A tyrosine on one helix, with leucines and a valine close by, marks the binding site on this target, a DUF937 domain-containing protein from Pseudomonadota. The binder is a nanobody, and both chains are numbered sequentially, without an antibody scheme. All structures, and all verdicts on whether binding rises, falls or holds, are computed rather than measured.

Target sequence: MLSGGLGDLLNQLQQGGHGETANSWVGKGQNKPIAPGDLASALGADQIESLSAQSGLSREELLSGLSQYLPQVIDHLTPDGRLPTENELSGRI

Starting nanobody: EVQLLESGGGLVQPGGSLRLSCAASGFRIAPHLMSWVRQAPGKGPEWVSGILSIIDVAYYARSVEGRFTISRDNSKNTLYLQMNSLRAEDTAVYYCAKNKPITGSRPLLDFDHRGQGTLVTVSS

This is the structural model for those sequences.
């Protein structure tokens, strides 16, 4: 259901100057870490507030969790070295 | 004390459905990547599905895609697996687990904690 949000998140990271880090999560090779502060800058306040409301997490908790797990999730979803389309992800919910 | 307690397993016929639950205590599931893993008799563990509830992203092994749905209720600190169109090859002990944070490798089976499991038997 929310697959378009993941693609938007990656685009935001790429546009916000973290493209090399985000690209490391897509495809083969080592995943580069991303700091919670860099996530915060790329997402922006509105999206962070939305994620906080949806998850019930504080800002610090959600950014720390994304920093820790997002590379693994994206890497698994992109075994072909590209983001899945919304159609490929939307059938999950 | 961290605990994950699975329930909902049982005997079902092929084509049937089951809903597994995993009650977590000692930590909150909401900020973590959570998974279902299964182990058939005499086989190694097989990752089934994962969810990162922060961004509400769920993903699945190809063998179960379209048949299984992972979900969670953060207010109840509980993870779920809805299993539909069950097949004999789905017979296994099913575990819920908390993934380790990424450290530069990609094992989907790298977990901090897992439960004792619940047995699902799919048989005529």
């Amino acid at each position: 259901m929310l697959s378009g949000g993941l693609g938007d998140l990656l685009n935001q990271l790429q546009q916000g100057g973290h493209g090399e880090t985000a690209n490391s999560w897509v495809g083969k090779g080592q995943n580069k870490p991303i700091a919670p502060g860099d996530l915060a800058s790329a997402l922006g306040a509105d999206q962070i507030e939305s994620l906080s409301a949806q998850s019930g997490l504080s800002r610090e908790e959600l950014l720390s969790g994304l920093s820790q797990y997002l590379p693994q999730v994206i890497d698994h979803l992109t075994p072909d070295g590209r983001l899945p389309t919304e159609n490929e992800l939307s059938g999950r919910i | 004390e961290v605990q994950l307690l699975e329930s909902g397993g049982g005997l079902v016929q092929p084509g049937g459905s089951l809903r597994l639950s995993c009650a977590a205590s000692g930590f909150r599931i909401a900020p973590h990547l959570m998974s279902w893993v299964r182990q058939a008799p005499g086989k190694g563990p097989e990752w089934v599905s994962g969810i990162l509830s922060i961004i509400d992203v769920a993903y699945y092994a190809r063998s179960v895609e379209g048949r299984f749905t992972i979900s969670r209720d953060n207010s109840k600190n509980t993870l779920y697996l809805q299993m539909n169109s069950l097949r004999a090859e789905d017979t296994a002990v099913y575990y819920c687990a908390k993934n380790k944070p990424i450290t530069g490798s990609r094992p989907l089976l790298d977990f901090d904690h897992r439960g004792q499991g619940t047995l699902v038997t799919v048989s005529s």

Each variant makes replacements in the incumbent, the best nanobody so far. They carry forward only if the variant improves on it.

## Variant 1

I54Y with N99M is less likely to bind, by the model. In the incumbent, CDR2's Ile54 nestles among target Leu57, Leu62, Gly65 and Leu66, while CDR3's Asn99 hydrogen-bonds to target Gln72. The variant has no reliable pose, so neither replacement can be singled out.

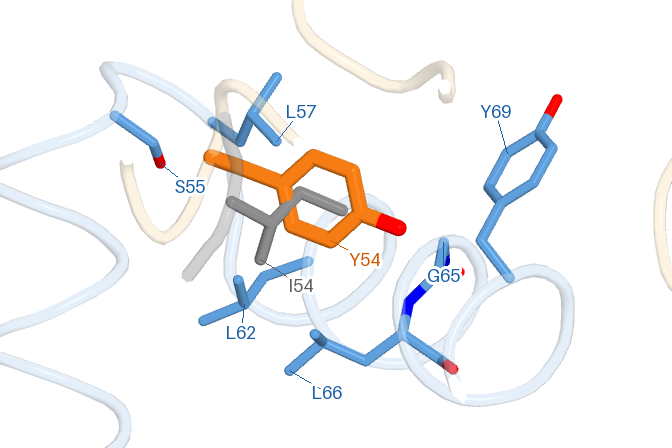
I54Y by target Leu57, Leu62 and Leu66, with the old side chain gray, the new one orange and target residues blue. These views use one predicted model apiece and draw its polar contacts as dashes; a bond that most other predictions lack is treated as absent in the text.

## Variant 2

N99T, K100R and L108I, all in CDR3, leave predicted binding about level. Thr99 gives up the hydrogen bond to target Gln72, and Ile108 loosens the packing on target His76. Arg100 still bonds to Gln72 through its backbone, which needs no particular side chain.

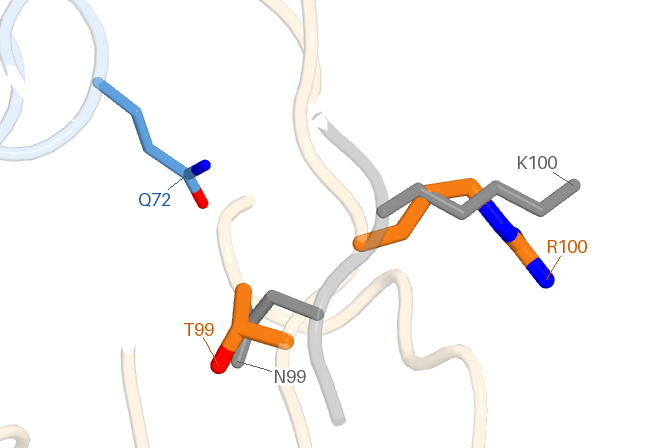
N99T and K100R beside target Gln72.

## Variant 3

With V57I, K100Y and L108F, the model finds binding about as likely as before. The larger side chains preserve the old contacts: CDR2's Ile57 meets target Leu6, Phe108 meets target His76, and Tyr100 keeps the backbone bond to target Gln72.

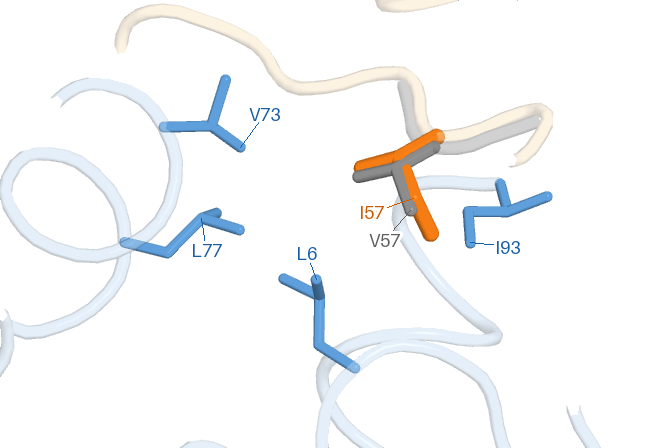
V57I near target Leu6, Val73, Leu77 and Ile93.

## Variant 4

L52F and P101Q make little difference to predicted affinity. CDR2's Phe52 retains target Tyr69 and Val73 and adds Leu66, which binder Ile55 relinquishes, perhaps an even trade. CDR3's Gln101 adds a hydrogen bond to target Gln68 without evident benefit.

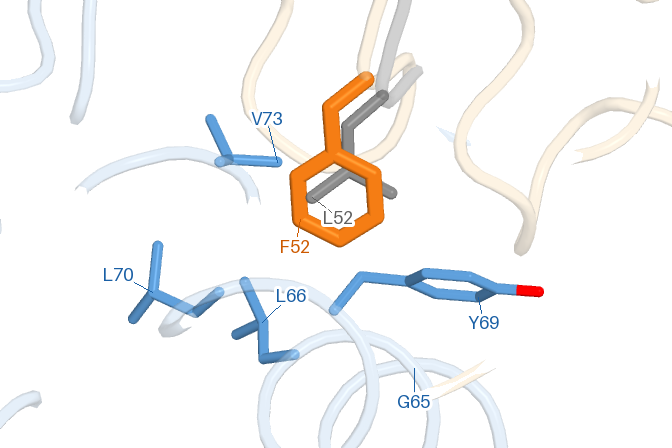
L52F among target Leu66, Tyr69 and Val73.

## Variant 5

R28S, I54P and P107Y are together neutral in the model. CDR1 loses Arg28's salt bridge to target Glu61, and position 107 still only grazes target Gln72. Pro54 keeps target Leu57 and Leu66 but loses Leu62 and Gly65; binder Leu52 now reaches Leu66, possibly compensating.

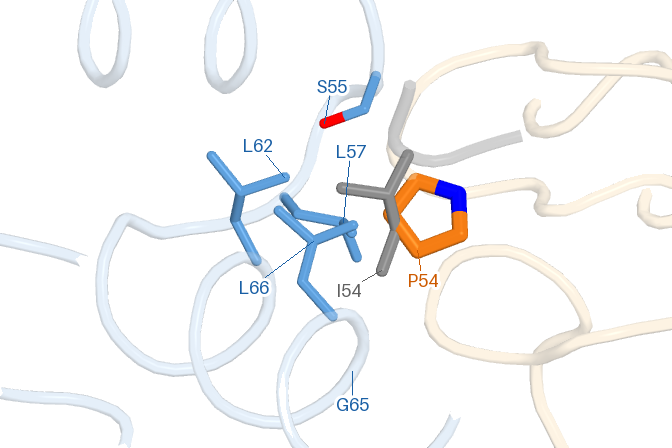
I54P by target Leu57, Leu62 and Leu66.

## Variant 6

Predicted binding holds steady under R28N, A58D and N99H. The salt bridge to target Glu61 disappears again, suggesting it is dispensable. His99 keeps a hydrogen bond to target Gln72 and adds a backbone bond to Tyr69, while binder position 58 stays off the interface.

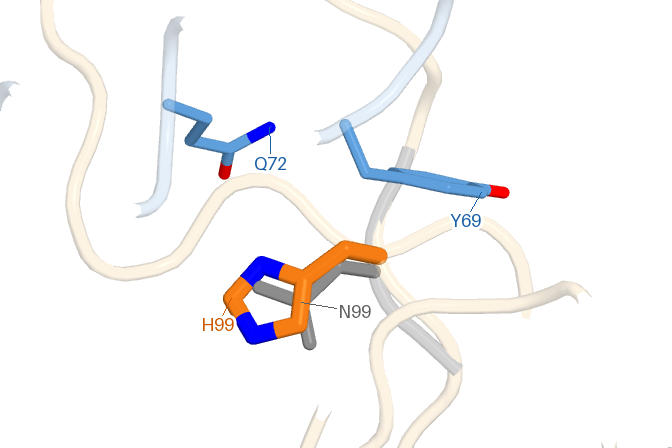
N99H beside target Tyr69 and Gln72.

## Variant 7

The variant carrying I54Y, D56G and G104A is predicted to bind more weakly. Tyr54 keeps isoleucine's partners and hydrogen-bonds to the backbone of target Gly65 and Leu66. However, binder Leu52 loses target Val73, and binder Pro101 loses target Tyr69. The other replacements remove only faint contacts. Tyrosine has now featured in two setbacks, so its bulk may displace neighboring packing, though it is never tested alone.

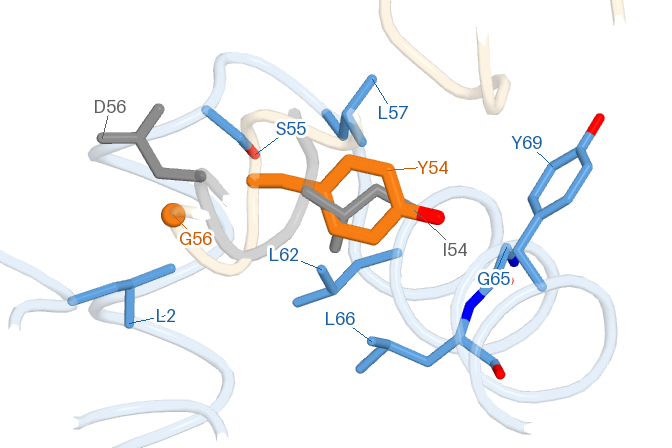
I54Y and D56G with target Leu2, Leu57, Gly65 and Leu66.

## Variant 8

P101T plus R106P is no more or less likely to bind, by the model. Thr101 rests on target Gln68 and Tyr69 as proline did. CDR3 surrenders Arg106's salt bridge to target Asp75, but Pro106 touches target Gln72 and forms a backbone hydrogen bond to His76, which may offset the loss.

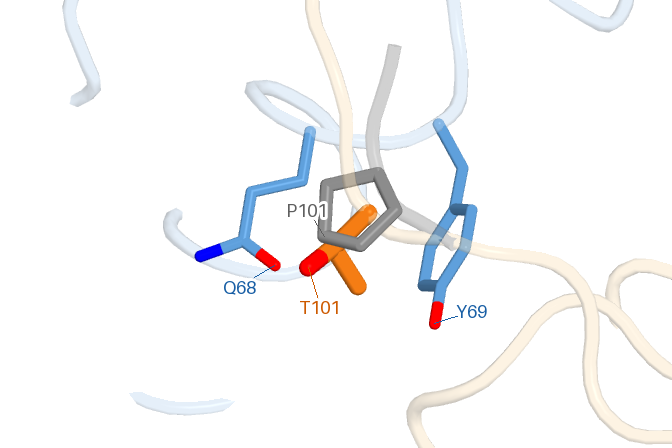
P101T against target Gln68 and Tyr69.

## Variant 9

L52V, Y59G and R106Y make binding far less likely, by the model. The incumbent's Leu52 covers target Tyr69 and Val73, its Tyr59 covers target His76 and Leu77, and its Arg106 pairs with target Asp75. No dependable pose emerges, but shrinking two CDR2 side chains plausibly strips away much of the hydrophobic contact.

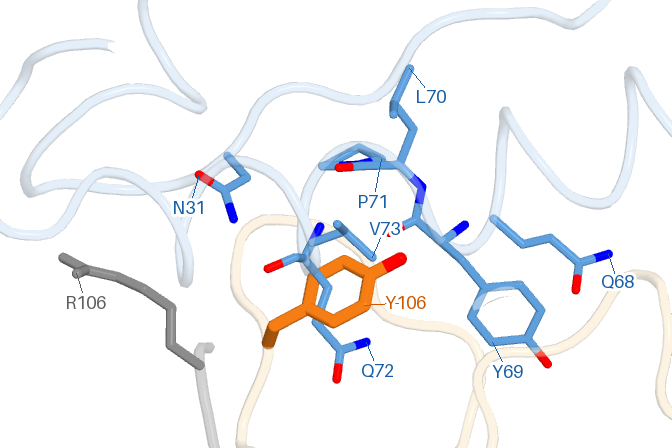
R106Y, laid onto the earlier design's pose, with target Asn31, Gln68, Pro71 and Gln72.

## Variant 10

Predicted binding is much weaker with L52V, I54S and I55Y. The original aliphatic trio covers a greasy patch that includes target Leu51, Leu57, Leu62, Leu66 and Val73. The model cannot place the variant with confidence; a shorter residue, a polar one and a bulky one probably fit that patch poorly in combination.

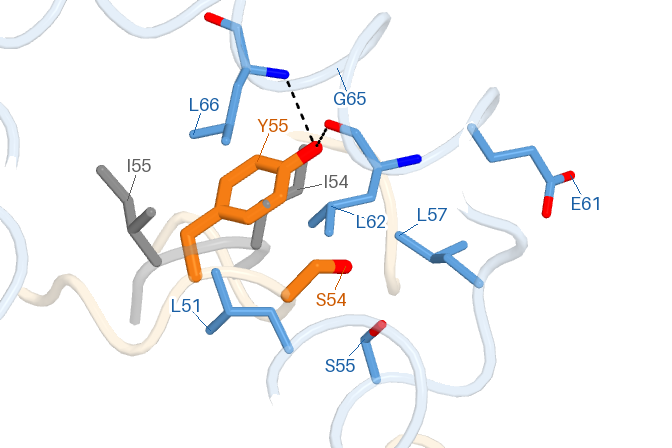
I55Y and I54S near target Leu51, Leu57, Leu62 and Leu66.

## Variant 11

R28H and I102V leave expected affinity essentially unchanged. His28 lets go of target Glu61. Val102 still leans on target Gln72 but lacks the backbone pairing with Gln68, and binder Val57 parts from target Leu6. None of these lost contacts appears essential.

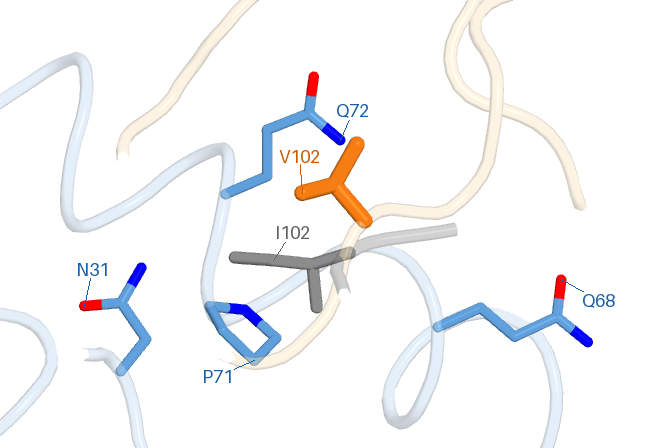
I102V near target Asn31, Gln68, Pro71 and Gln72.

## Variant 12

The variant with T103L, L108P and D110L is predicted to bind more tightly and becomes the incumbent. Thr103 had no lasting contact, whereas Leu103 lies against target Pro33 and Pro71 and pairs backbones with Asn31. Pro108 leaves target His76, and position 110 remains out of contact. Proline rings offer nonpolar surface suited to leucine, making T103L the likeliest contributor, although it is not isolated.

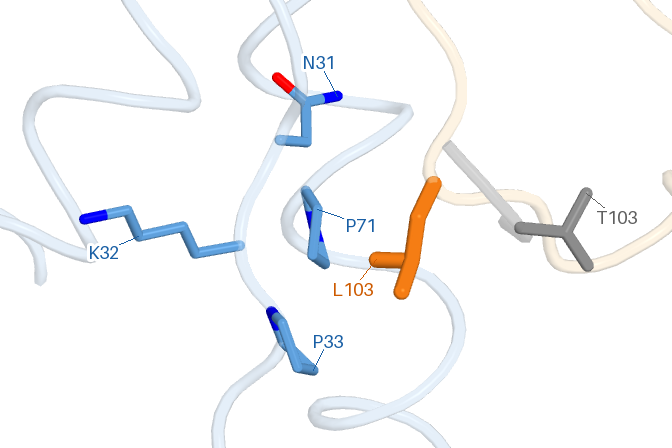
T103L by target Asn31, Lys32, Pro33 and Pro71.

## Variant 13

A30W, A58Y and R106H lower the modelled likelihood of binding. CDR1's Trp30 adds target Ser55 to alanine's contact with Leu57, while the other two replacements merely brush the target. Binder Pro31 loses target Leu57, and binder Asn99 its bond to target Gln72, so the large indole may unsettle the fit.

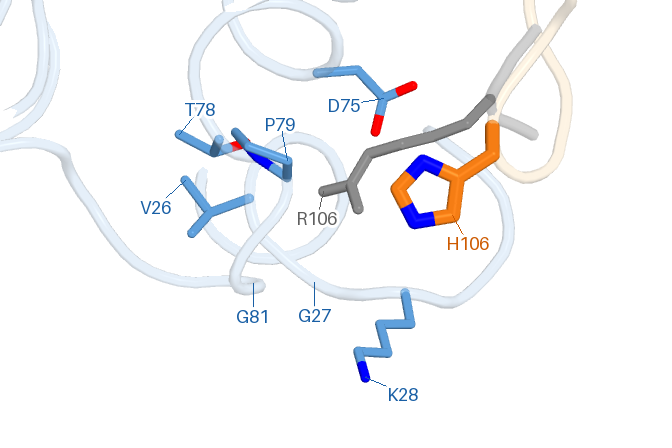
R106H near target Lys28, Asp75 and Pro79.

## Variant 14

With L33N, G104T and R106L, the nanobody is far less likely to bind, by the model. In the incumbent, positions 104 and 106 hardly touch the target, but CDR1's Leu33 sits against target Tyr69, Gln72 and Val73. A polar amide in that central spot is the natural suspect, though there is no trustworthy pose to check.

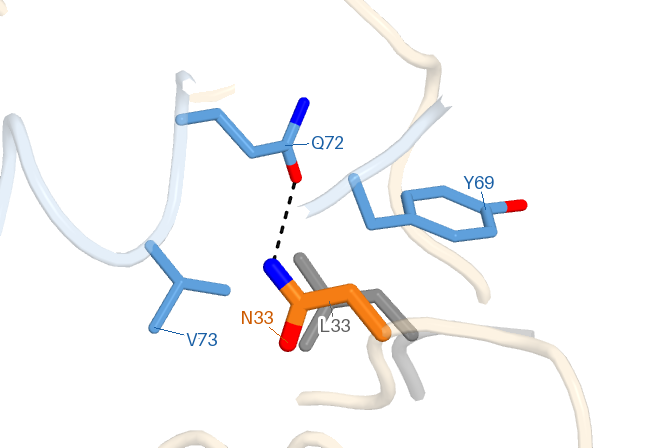
L33N facing target Tyr69, Gln72 and Val73.

## Variant 15

I102T and S105K tighten predicted binding, and both carry forward. Ser105 simply rested on target Gly29. Lys105 also forms a salt bridge with target Asp75 and hydrogen-bonds to Asn31 and the backbone of Ser24, Trp25 and Gly27. A carboxylate and clustered carbonyl oxygens should suit its positive tip. Thr102 adds a backbone bond to target Gln72 and may share the credit. The gain comes despite losses elsewhere, including binder Leu103's backbone pairing with target Asn31.

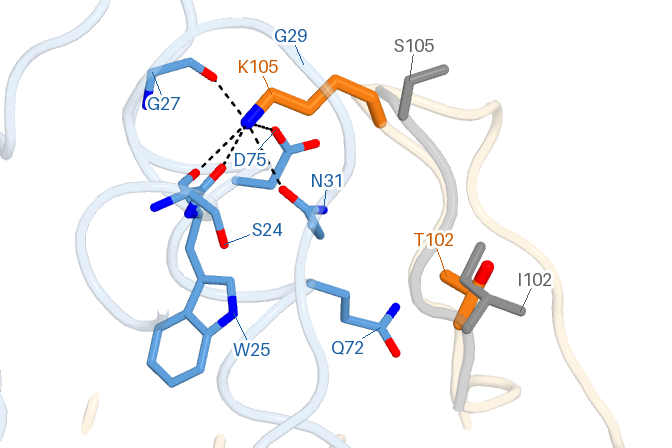
S105K and I102T with target Ser24, Trp25, Gly27, Asn31, Gln72 and Asp75.

## Variant 16

The model rates S53Y with L109N about equal to the incumbent. Tyr53 firms up a faint contact with target Ser55 and bonds to the backbone of Gln54. Perhaps cancelling this, Asn109 loses target His76, and binder Ile55 slips off target Leu2 and Leu51.

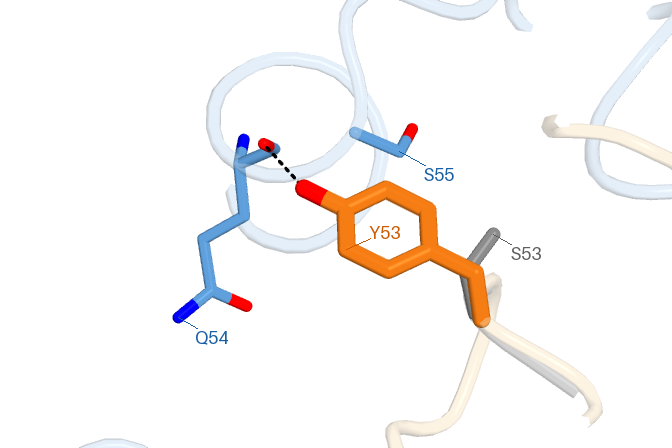
S53Y beside target Gln54 and Ser55.

## Variant 17

P31G and G104K yield a new incumbent, more likely to bind by the model. Gly31 only skims target Leu57, where proline packed, and Lys104 stays as marginal to target Asn31 and Asp75 as glycine was. Framework Asn74 also loses a bond to target Ser55. These contacts do not explain the improvement.

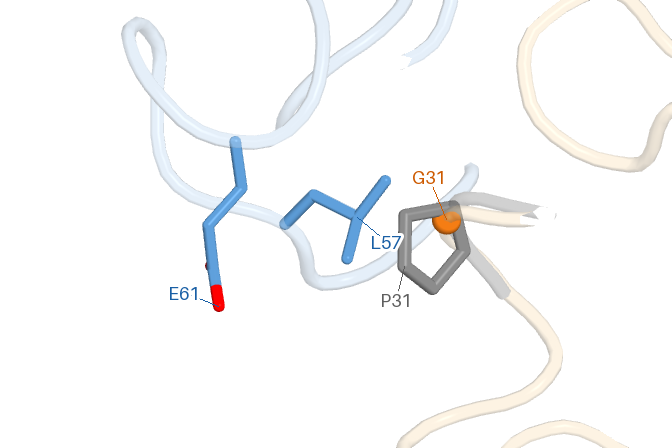
P31G near target Leu57 and Glu61.

## Variant 18

R28G, G31E and P101A produce no clear shift in predicted affinity. Removing Arg28 breaks its links to target Gly56 and Glu61. Glu31 packs against target Leu57 but brings a like charge close to Glu61, effects that may balance. Ala101 keeps proline's contacts with target Gln68 and Tyr69.

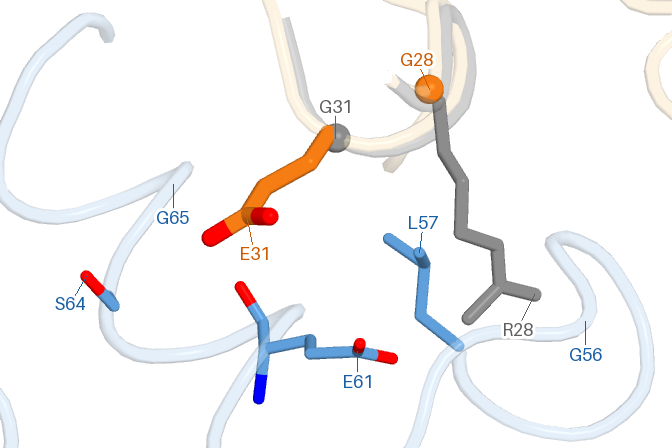
G31E and R28G by target Gly56, Leu57 and Glu61.

## Variant 19

With H32N, R106N and P107A, the nanobody is predicted to bind more tightly and displaces the incumbent. CDR1's Asn32 preserves histidine's hydrogen bond and packing with target Tyr69. Asn106 keeps the backbone bond to target Asp75 but drops Thr78 and Pro79, and Ala107 makes no stable contact. Meanwhile, binder Lys105 gains packing on target Gly29 and Asn31, and binder Pro108 on target His76, hinting that CDR3 settles more snugly.

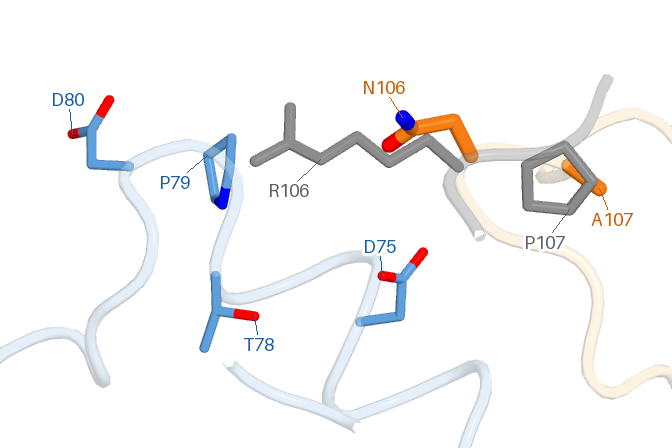
R106N and P107A near target Asp75, Thr78, Pro79 and Asp80.

## The resulting design

Variant 19 is the best overall and, by the model, far more likely to bind than the start, with a confidently predicted interface. It carries P31G, H32N, I102T, T103L, G104K, S105K, R106N, P107A, L108P and D110L.

Final nanobody: EVQLLESGGGLVQPGGSLRLSCAASGFRIAGNLMSWVRQAPGKGPEWVSGILSIIDVAYYARSVEGRFTISRDNSKNTLYLQMNSLRAEDTAVYYCAKNKPTLKKNAPLLFDHRGQGTLVTVSS

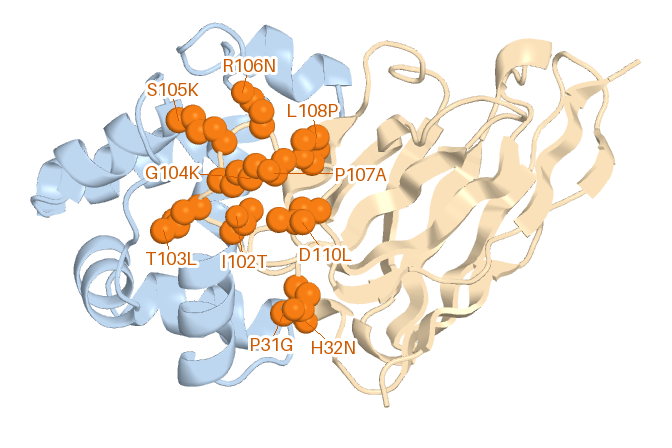
The whole final complex, with the target pale blue, the binder pale orange and side chains that differ from the start as orange spheres.

## What this target wants

The predictions favor a hydrophobic core of binder Leu33, Leu52, Ile54, Ile55 and Tyr59, spread over target Tyr69, Val73 and the neighboring leucines. Phenylalanine at 52 and proline at 54 are tolerated. They also favor a CDR3 that holds target Gln72 and Asp75 through backbone bonds and reaches the adjoining loop, with a nonpolar residue at 103 against target Pro33 and Pro71, and lysine at 105 between target Asp75 and the backbone around Trp25. Binder positions 28, 100 and 101 accept varied side chains.

The changes to avoid, all inferred from combined replacements, are a polar residue at binder position 33, tyrosine or serine at 54, and shortening Leu52 while also removing Tyr59 or enlarging Ile55.